# Nanobody substitutions against a ribosome hibernation promoting factor

The target is a ribosome hibernation promoting factor from Planctomycetota: MQVTITGRHVNVTNHVEGYARERAEKLPHYLDTISRVEVTIDREGNDYTCEYHVHAEGHDVFVAKAHDRDLTACIDLVHDKVVRQLNDWKSRIRDNHH

The starting nanobody, numbered sequentially along its chain, is: EVQLVESGGGLVQPGGSLRLSCAASGSLFNVVYMAWYRQAPGKGRELVAGITSAGITNYADSVKGRFTISRDNAKNTLYLQMNSLRPEDTAVYYCAFLFLDDDGDRPTNYWGQGTLVTVSS

Predicted structure:
């Protein structure tokens, strides 16, 4: 699984990059076909914006976005949104007989 | 509501080039990802290349170095430049635009009708 973290209008420190990477590396726990996670961190005024793009084999891209004044909280918020999408999709697959 | 129309497909010899276009109409507010997928006969649809609203690109391994995704925001058009084409690139190519709701929770994809690319001697 490939993880890419990109900062726009913000200097992503090694600590923040490590935190975001650690969270992203937990995503295969929910769906083992995940091949790539792209995380974009941006700054808008006093807030950070975090956007996840999660690629899995045989599925459209999972995408979520969050904002927060605290960057690590922003990463946590967007991570939780993606996990919800992964769980919802897994439930649809189990219920889909085709 | 967004409508997408692909063009630029056709028949080309191995090693040749094509440029695909995807014209978008309607509001692009909340668009977060724009991509090209392809589907060969009897196979599933696969992601070929994508670009985020921030301009970050990604490519399938099979097309890296040969294909380039780009966009022209003034024309609301997505492009795929395909160089060094191979017979295994033969497929119907679809563009897709992905939107998020205001909360950033719920993605919705809009799809074009597709354009056929055939790479054959």
């Amino acid at each position: 699984m490939q993880v890419t973290i990109t900062g726009r209008h913000v200097n992503v420190t090694n600590h923040v990059e490590g935190y975001a990477r650690e969270r992203a590396e937990k995503l295969p726990h929910y769906l083992d076909t995940i091949s790539r996670v792209e995380v974009t961190i941006d700054r808008e005024g006093n807030d950070y914006t975090c956007e996840y793009h999660v690629h899995a084999e045989g599925h459209d891209v999972f995408v979520a976005k969050a904002h927060d004044r605290d960057l690590t909280a922003c990463i946590d918020l967007v991570h939780d949104k993606v996990v919800r999408q992964l769980n919802d999709w897994k439930s649809r697959i189990r219920d889909n007989h085709h | 509501e967004v409508q997408l129309v692909e063009s630029g497909g056709g028949l080309v010899q191995p090693g040749g080039s094509l440029r695909l276009s995807c014209a978008a109409s309607g509001s692009l507010f909340n668009v977060v990802y724009m991509a090209w997928y392809r589907q060969a006969p009897g196979k599933g649809r696969e992601l070929v290349a994508g670009i985020t609203s921030a301009g970050i690109t990604n490519y399938a391994d099979s097309v890296k170095g040969r294909f380039t995704i780009s966009r022209d925001n003034a024309k609301n058009t997505l492009y795929l430049q395909m160089n060094s084409l191979r017979p295994e690139d033969t497929a119907v190519y679809y563009c897709a635009f992905l939107f998020l709701d205001d909360d950033g929770d719920r993605p919705t994809n809009y799809w074009g009708q597709g354009t056929l690319v055939t790479v054959s001697s």

All structures and outcomes here are computed, with a score for the predicted interface judging each change in place of an experiment.

## CDR1 and CDR3 at the target's strands and loops

What does Y33Q, in the binder's CDR1, do to the starting design?

The variant is far inferior by the score. Y33 packs against target H53 and V61, whereas with glutamine the complex cannot be modelled confidently. A polar amide probably replaces the ring's hydrophobic surface poorly.

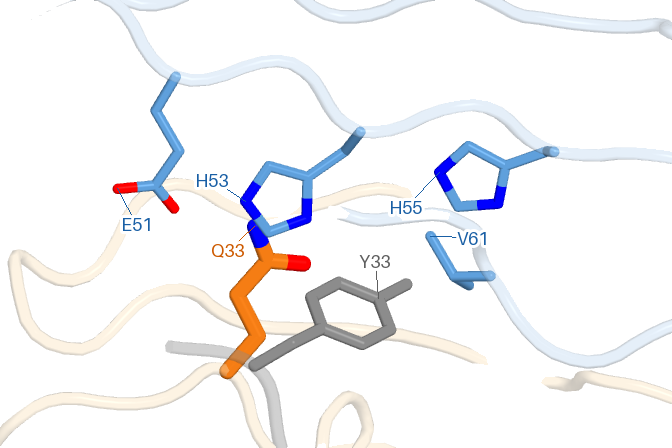
Y33Q is overlaid on the earlier pose near target H53, H55 and V61, with the old side chain gray, the new one orange and target residues blue. Only one of the repeated predictions is pictured each time, with dashes for its possible hydrogen bonds; some don't hold up in repeat predictions, and the text doesn't count them.

How do L98Y and P107S fare together in CDR3?

The score puts the pair far below the start. L98 rests on target V63 and P107 on target Q85, but the variant has no reliable placement. This step cannot separate the two substitutions.

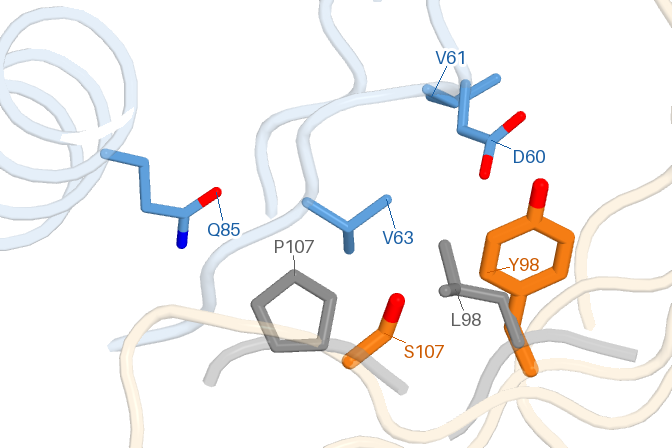
L98Y and P107S are overlaid on the earlier pose near target V63 and Q85.

What follows from V32R in CDR1?

This design is superior by the score and becomes the current lead. Valine packs against target V63, while arginine forms a salt bridge with target E51. That pairing apparently outweighs the nearby like charge of target K65.

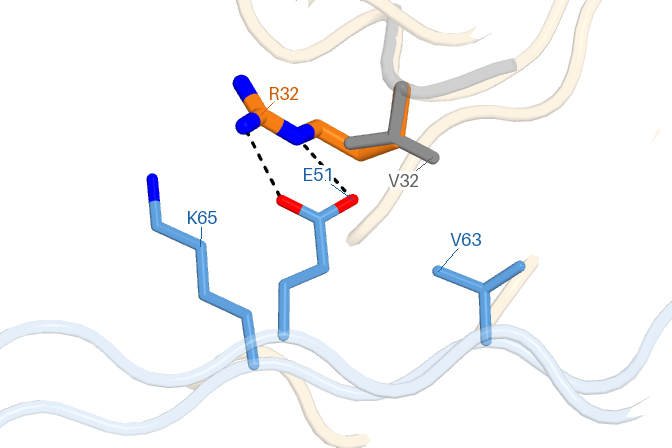
V32R is shown with target E51, V63 and K65.

## CDR2 and nearby positions

How does the current lead respond to I56N with N58D in CDR2?

The result is markedly inferior and is set aside. I56 only grazes target T6, R8 and T40, and N58 only brushes target R36, E38 and H55. Such light contacts do not explain why the variant lacks a dependable pose.

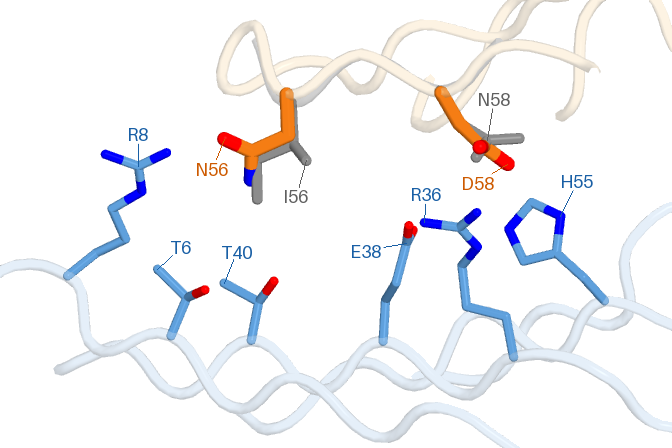
I56N and N58D are overlaid on the earlier pose near target R8, R36, E38, T40 and H55.

What is the effect of A54W in CDR2?

Superior by the score, it takes over as the current lead. Alanine hardly reaches target R8. Tryptophan lies against target R8, T40, I41 and D42, with a backbone hydrogen bond to R8, so its broad ring plausibly covers strand surface that was left bare. Binder Y33 also gains target H55, while framework residue W111 loses target D60.

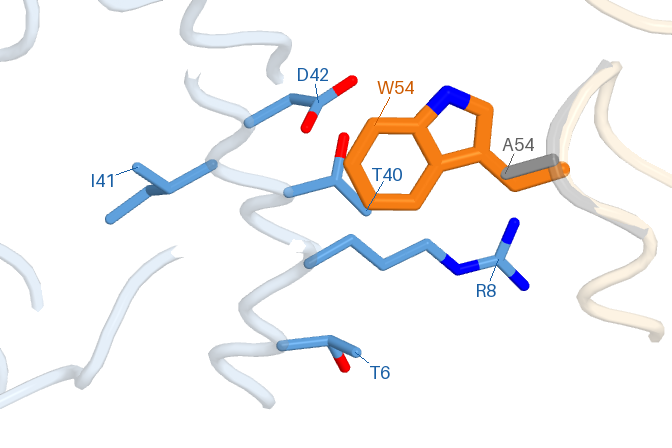
A54W is shown with target R8, T40, I41 and D42.

Where does Y33L leave the design?

It is about level by the score, so the lead keeps tyrosine. Leucine retains target V61 but gives up H53 and H55. Meanwhile, binder N58 gains a hydrogen bond to target R36, and binder W111 regains target D60. Given the glutamine result, hydrophobic character seems to matter more here than a ring.

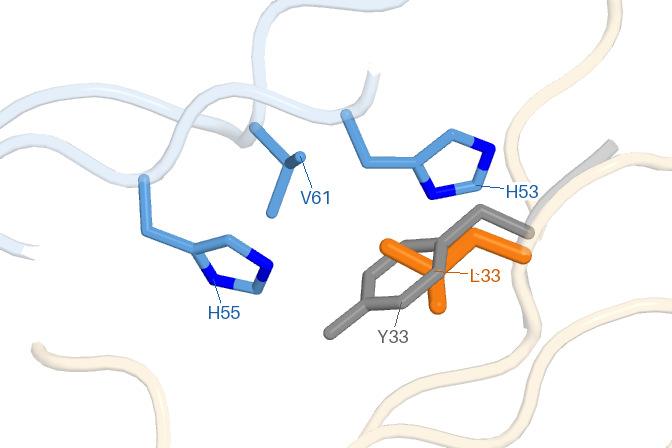
Y33L is shown with target H53, H55 and V61.

What if Y33L comes with D103S in CDR3?

This combination is inferior to the current lead. L33 touches target H53 and V61, and S103 preserves the backbone hydrogen bond to target K81. Since Y33L alone is neutral, D103S is the likely cause. The contacts do not show why, though losing a negative charge near K81 could contribute.

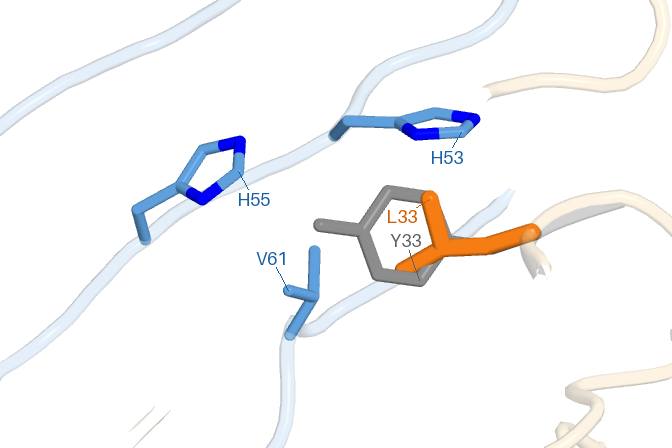
Y33L is shown with target H53, H55 and V61.

What if Y33L comes with N58W in CDR2?

The score rates this pair superior, and both substitutions enter the current lead. N58 packs against target H55 alone, whereas tryptophan spans R36 and H55. L33 keeps only target V61, binder T52 loses its packing against target H53, and binder W111 returns to target D60. Because Y33L alone changes little, the gain probably comes from W58, whose ring suits the flat faces of arginine and histidine.

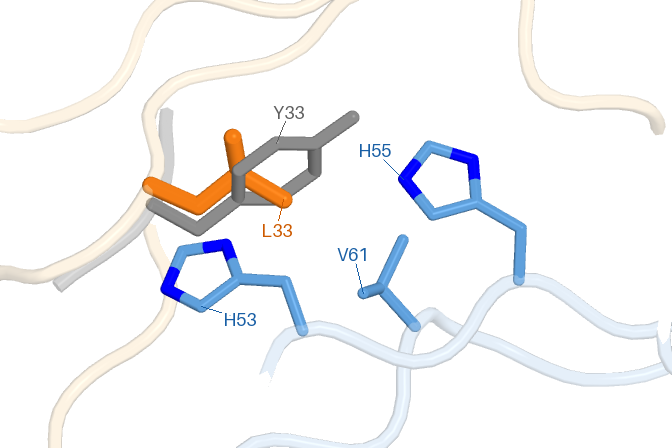
Y33L is shown with target H53, H55 and V61.

## Along CDR3

How does L98Y perform on its own?

It is far inferior by the score. Leucine sits against target V63, and tyrosine leaves the binder without a trustworthy pose. A larger ring with a polar tip may not fit here, which could also account for the earlier result with P107S.

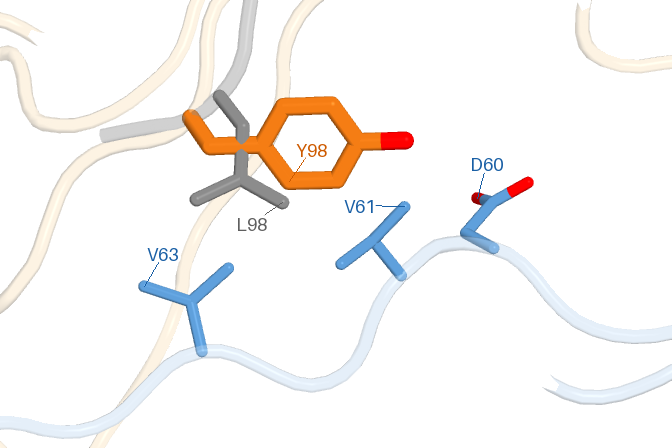
L98Y is shown with target D60, V61 and V63.

What happens with L100Y, a little further along the loop?

This too is greatly inferior to the current lead. L100 lies along target V63, A64 and K65, and no confident arrangement emerges with tyrosine. The leucine may be closely fitted to that strand.

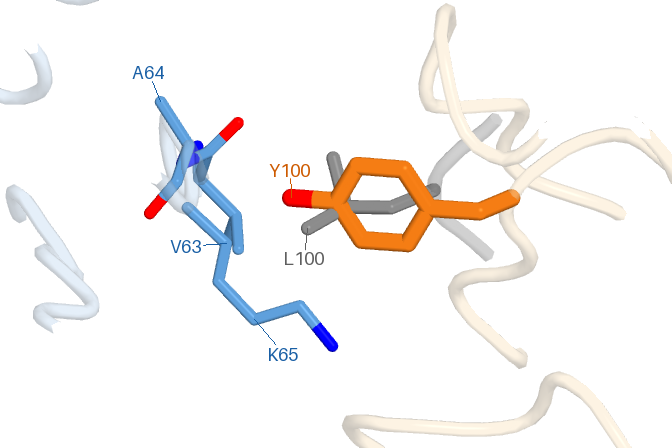
L100Y is overlaid on the earlier pose near target V63, A64 and K65.

How does R32Q in CDR1 combine with L100F?

By the score, the outcome is much inferior, and the pose is uncertain. In the lead, R32 pairs with target E51 and packs against V63, which L100 also touches. Glutamine cannot make a salt bridge, but either substitution could be responsible.

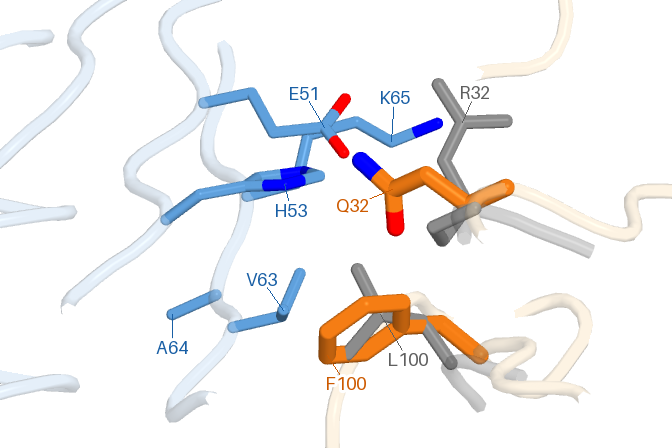
R32Q and L100F are overlaid on the earlier pose near target E51, V63, A64 and K65.

What does L100F do alone?

It is inferior by a wide margin. No reliable model replaces leucine's contacts with target V63, A64 and K65, so tyrosine's hydroxyl is unlikely to be the whole problem at this position. L100F is also enough to explain the preceding step, leaving R32Q's effect unknown.

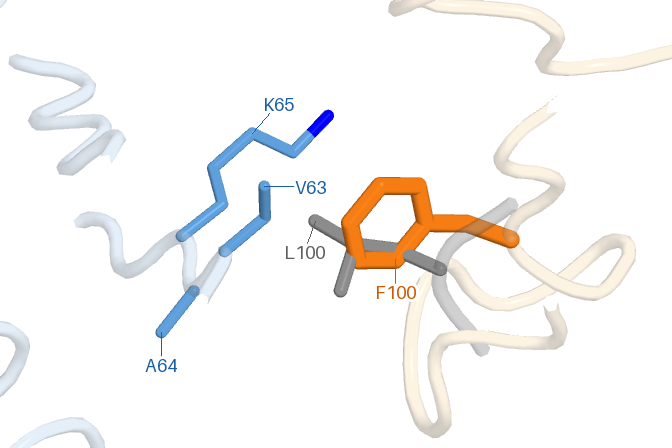
L100F is overlaid on the earlier pose near target V63, A64 and K65.

How does the smaller side chain of L100V compare?

The score again finds the variant far inferior, and its placement is unresolved. Valine is hydrophobic but shorter, and it branches next to the backbone. With both rings also disfavored, the target's V63 to K65 stretch appears to select for leucine's particular length and shape.

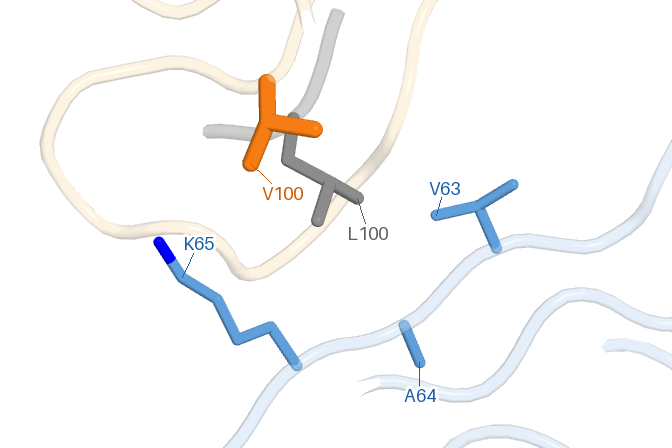
L100V is overlaid on the earlier pose near target V63, A64 and K65.

What comes of N109H, late in CDR3?

The design is sharply inferior by the score. Asparagine hydrogen bonds to D60 in a target loop, while histidine merely packs against it. A well-aimed polar bond seems to be worth more here than simple contact.

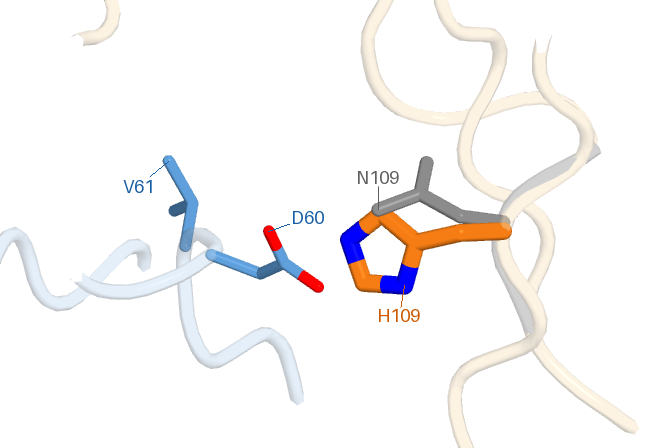
N109H is shown with target D60 and V61.

How is the current lead affected by P107Y?

This variant ranks as far inferior. Tyrosine keeps proline's contact with target Q85 and adds F62. However, binder D105 loses its salt bridge with target R84, and binder W111 loses target D60. Proline's rigid ring may hold the loop in a shape that supports those contacts.

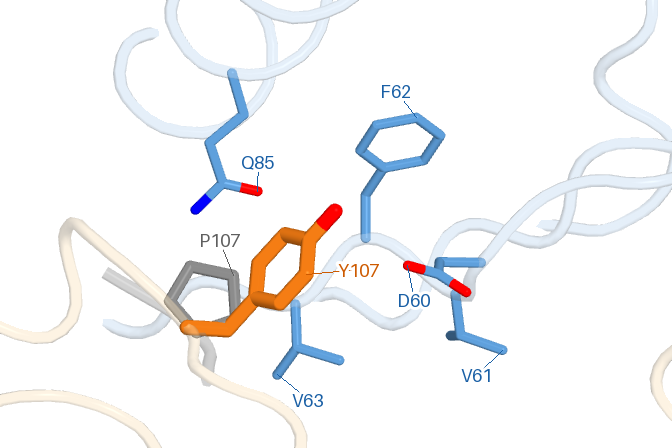
P107Y is shown with target F62 and Q85.

## Charged and aromatic contacts across the loops

What results from T52S in CDR2 together with D105E in CDR3?

The score is essentially unchanged, and the current lead stays. Position 52 only skims target H53 with either side chain. E105 keeps the packing against target K81 and the backbone hydrogen bond to Q85, but lacks aspartate's salt bridges with K81 and R84. Binder W54 trades target E51 for I41, D42 and a backbone hydrogen bond to R8. Either those salt bridges are dispensable or the other changes offset their loss.

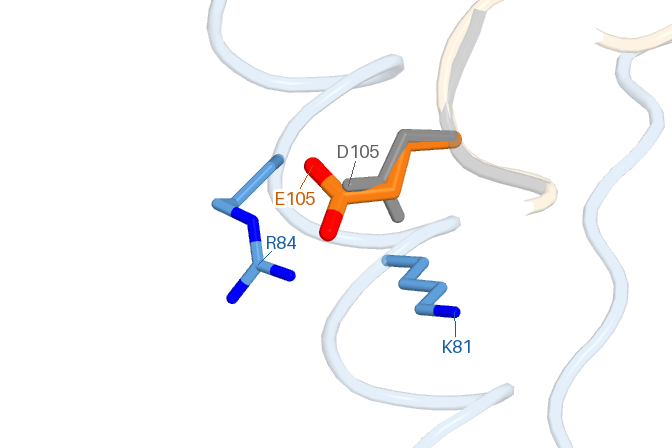
D105E is shown with target K81 and R84.

How do R32K in CDR1 and N109D in CDR3 work out?

Together they are much inferior by the score, with no dependable pose. Lysine keeps the positive charge but may not reproduce arginine's pairing with target E51. Aspartate would put a negative charge beside target D60, where asparagine makes a hydrogen bond. Neither explanation is tested separately.

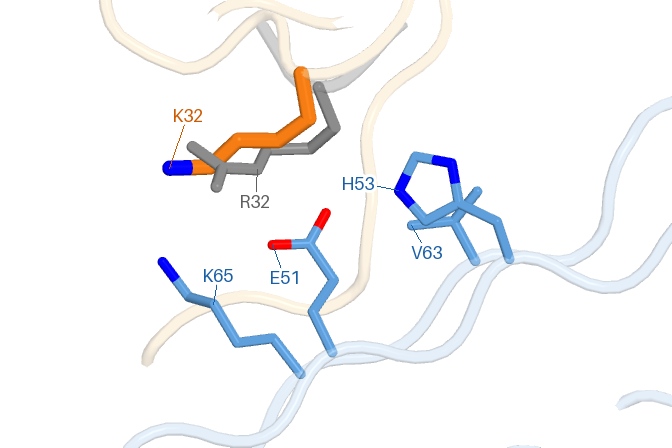
R32K is overlaid on the earlier pose near target E51, V63 and K65.

What does W54G do in CDR2?

It is far inferior to the current lead by the score. In the lead, W54 covers target R8, T40 and E51, whereas the glycine variant cannot be placed with confidence. Glycine removes that packing and may loosen the loop, consistent with tryptophan's earlier advantage over alanine.

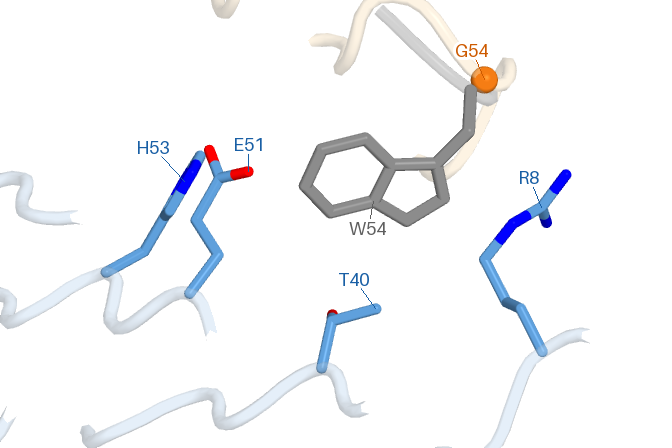
W54G is overlaid on the earlier pose near target R8, T40 and E51.

## The whole interface

The best design carries V32R, Y33L, A54W and N58W. It is far superior to the start by the score, and its predicted interface is confident.

Its sequence is: EVQLVESGGGLVQPGGSLRLSCAASGSLFNVRLMAWYRQAPGKGRELVAGITSWGITWYADSVKGRFTISRDNAKNTLYLQMNSLRPEDTAVYYCAFLFLDDDGDRPTNYWGQGTLVTVSS

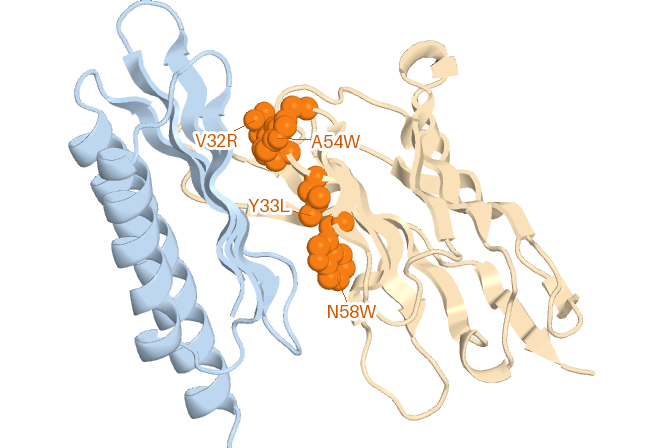
The final complex shows the target in pale blue and the binder in pale orange, with side chains that differ from the start as orange spheres.

## What this target wants from a binder

On the target's strands, the predictions favor broad aromatic side chains from CDR2: W54 over target R8, T40 and E51, and W58 over target R36 and H55. From CDR1, they favor arginine at 32 to pair with target E51, and a hydrophobic residue at 33, either leucine or tyrosine, against target V61.

In CDR3, they favor leucines at 98 and 100 around target V63, proline at 107 against target Q85, and asparagine at 109 to hydrogen bond with target D60. The backbone of binder G104 bonds to that of target K65, although this position is untested. Near the target helix bearing K81, R84 and Q85, aspartate appears preferable to serine at binder position 103, while glutamate at 105 is tolerated alongside T52S.

The predictions argue against glutamine at 33, glycine at 54, tyrosine at 98 or 107, histidine at 109, and tyrosine, phenylalanine or valine at 100. They also disfavor the pairs I56N with N58D and R32K with N109D. Overall, they reward added bulk at positions 54 and 58 of CDR2 while preserving the existing fit of CDR3.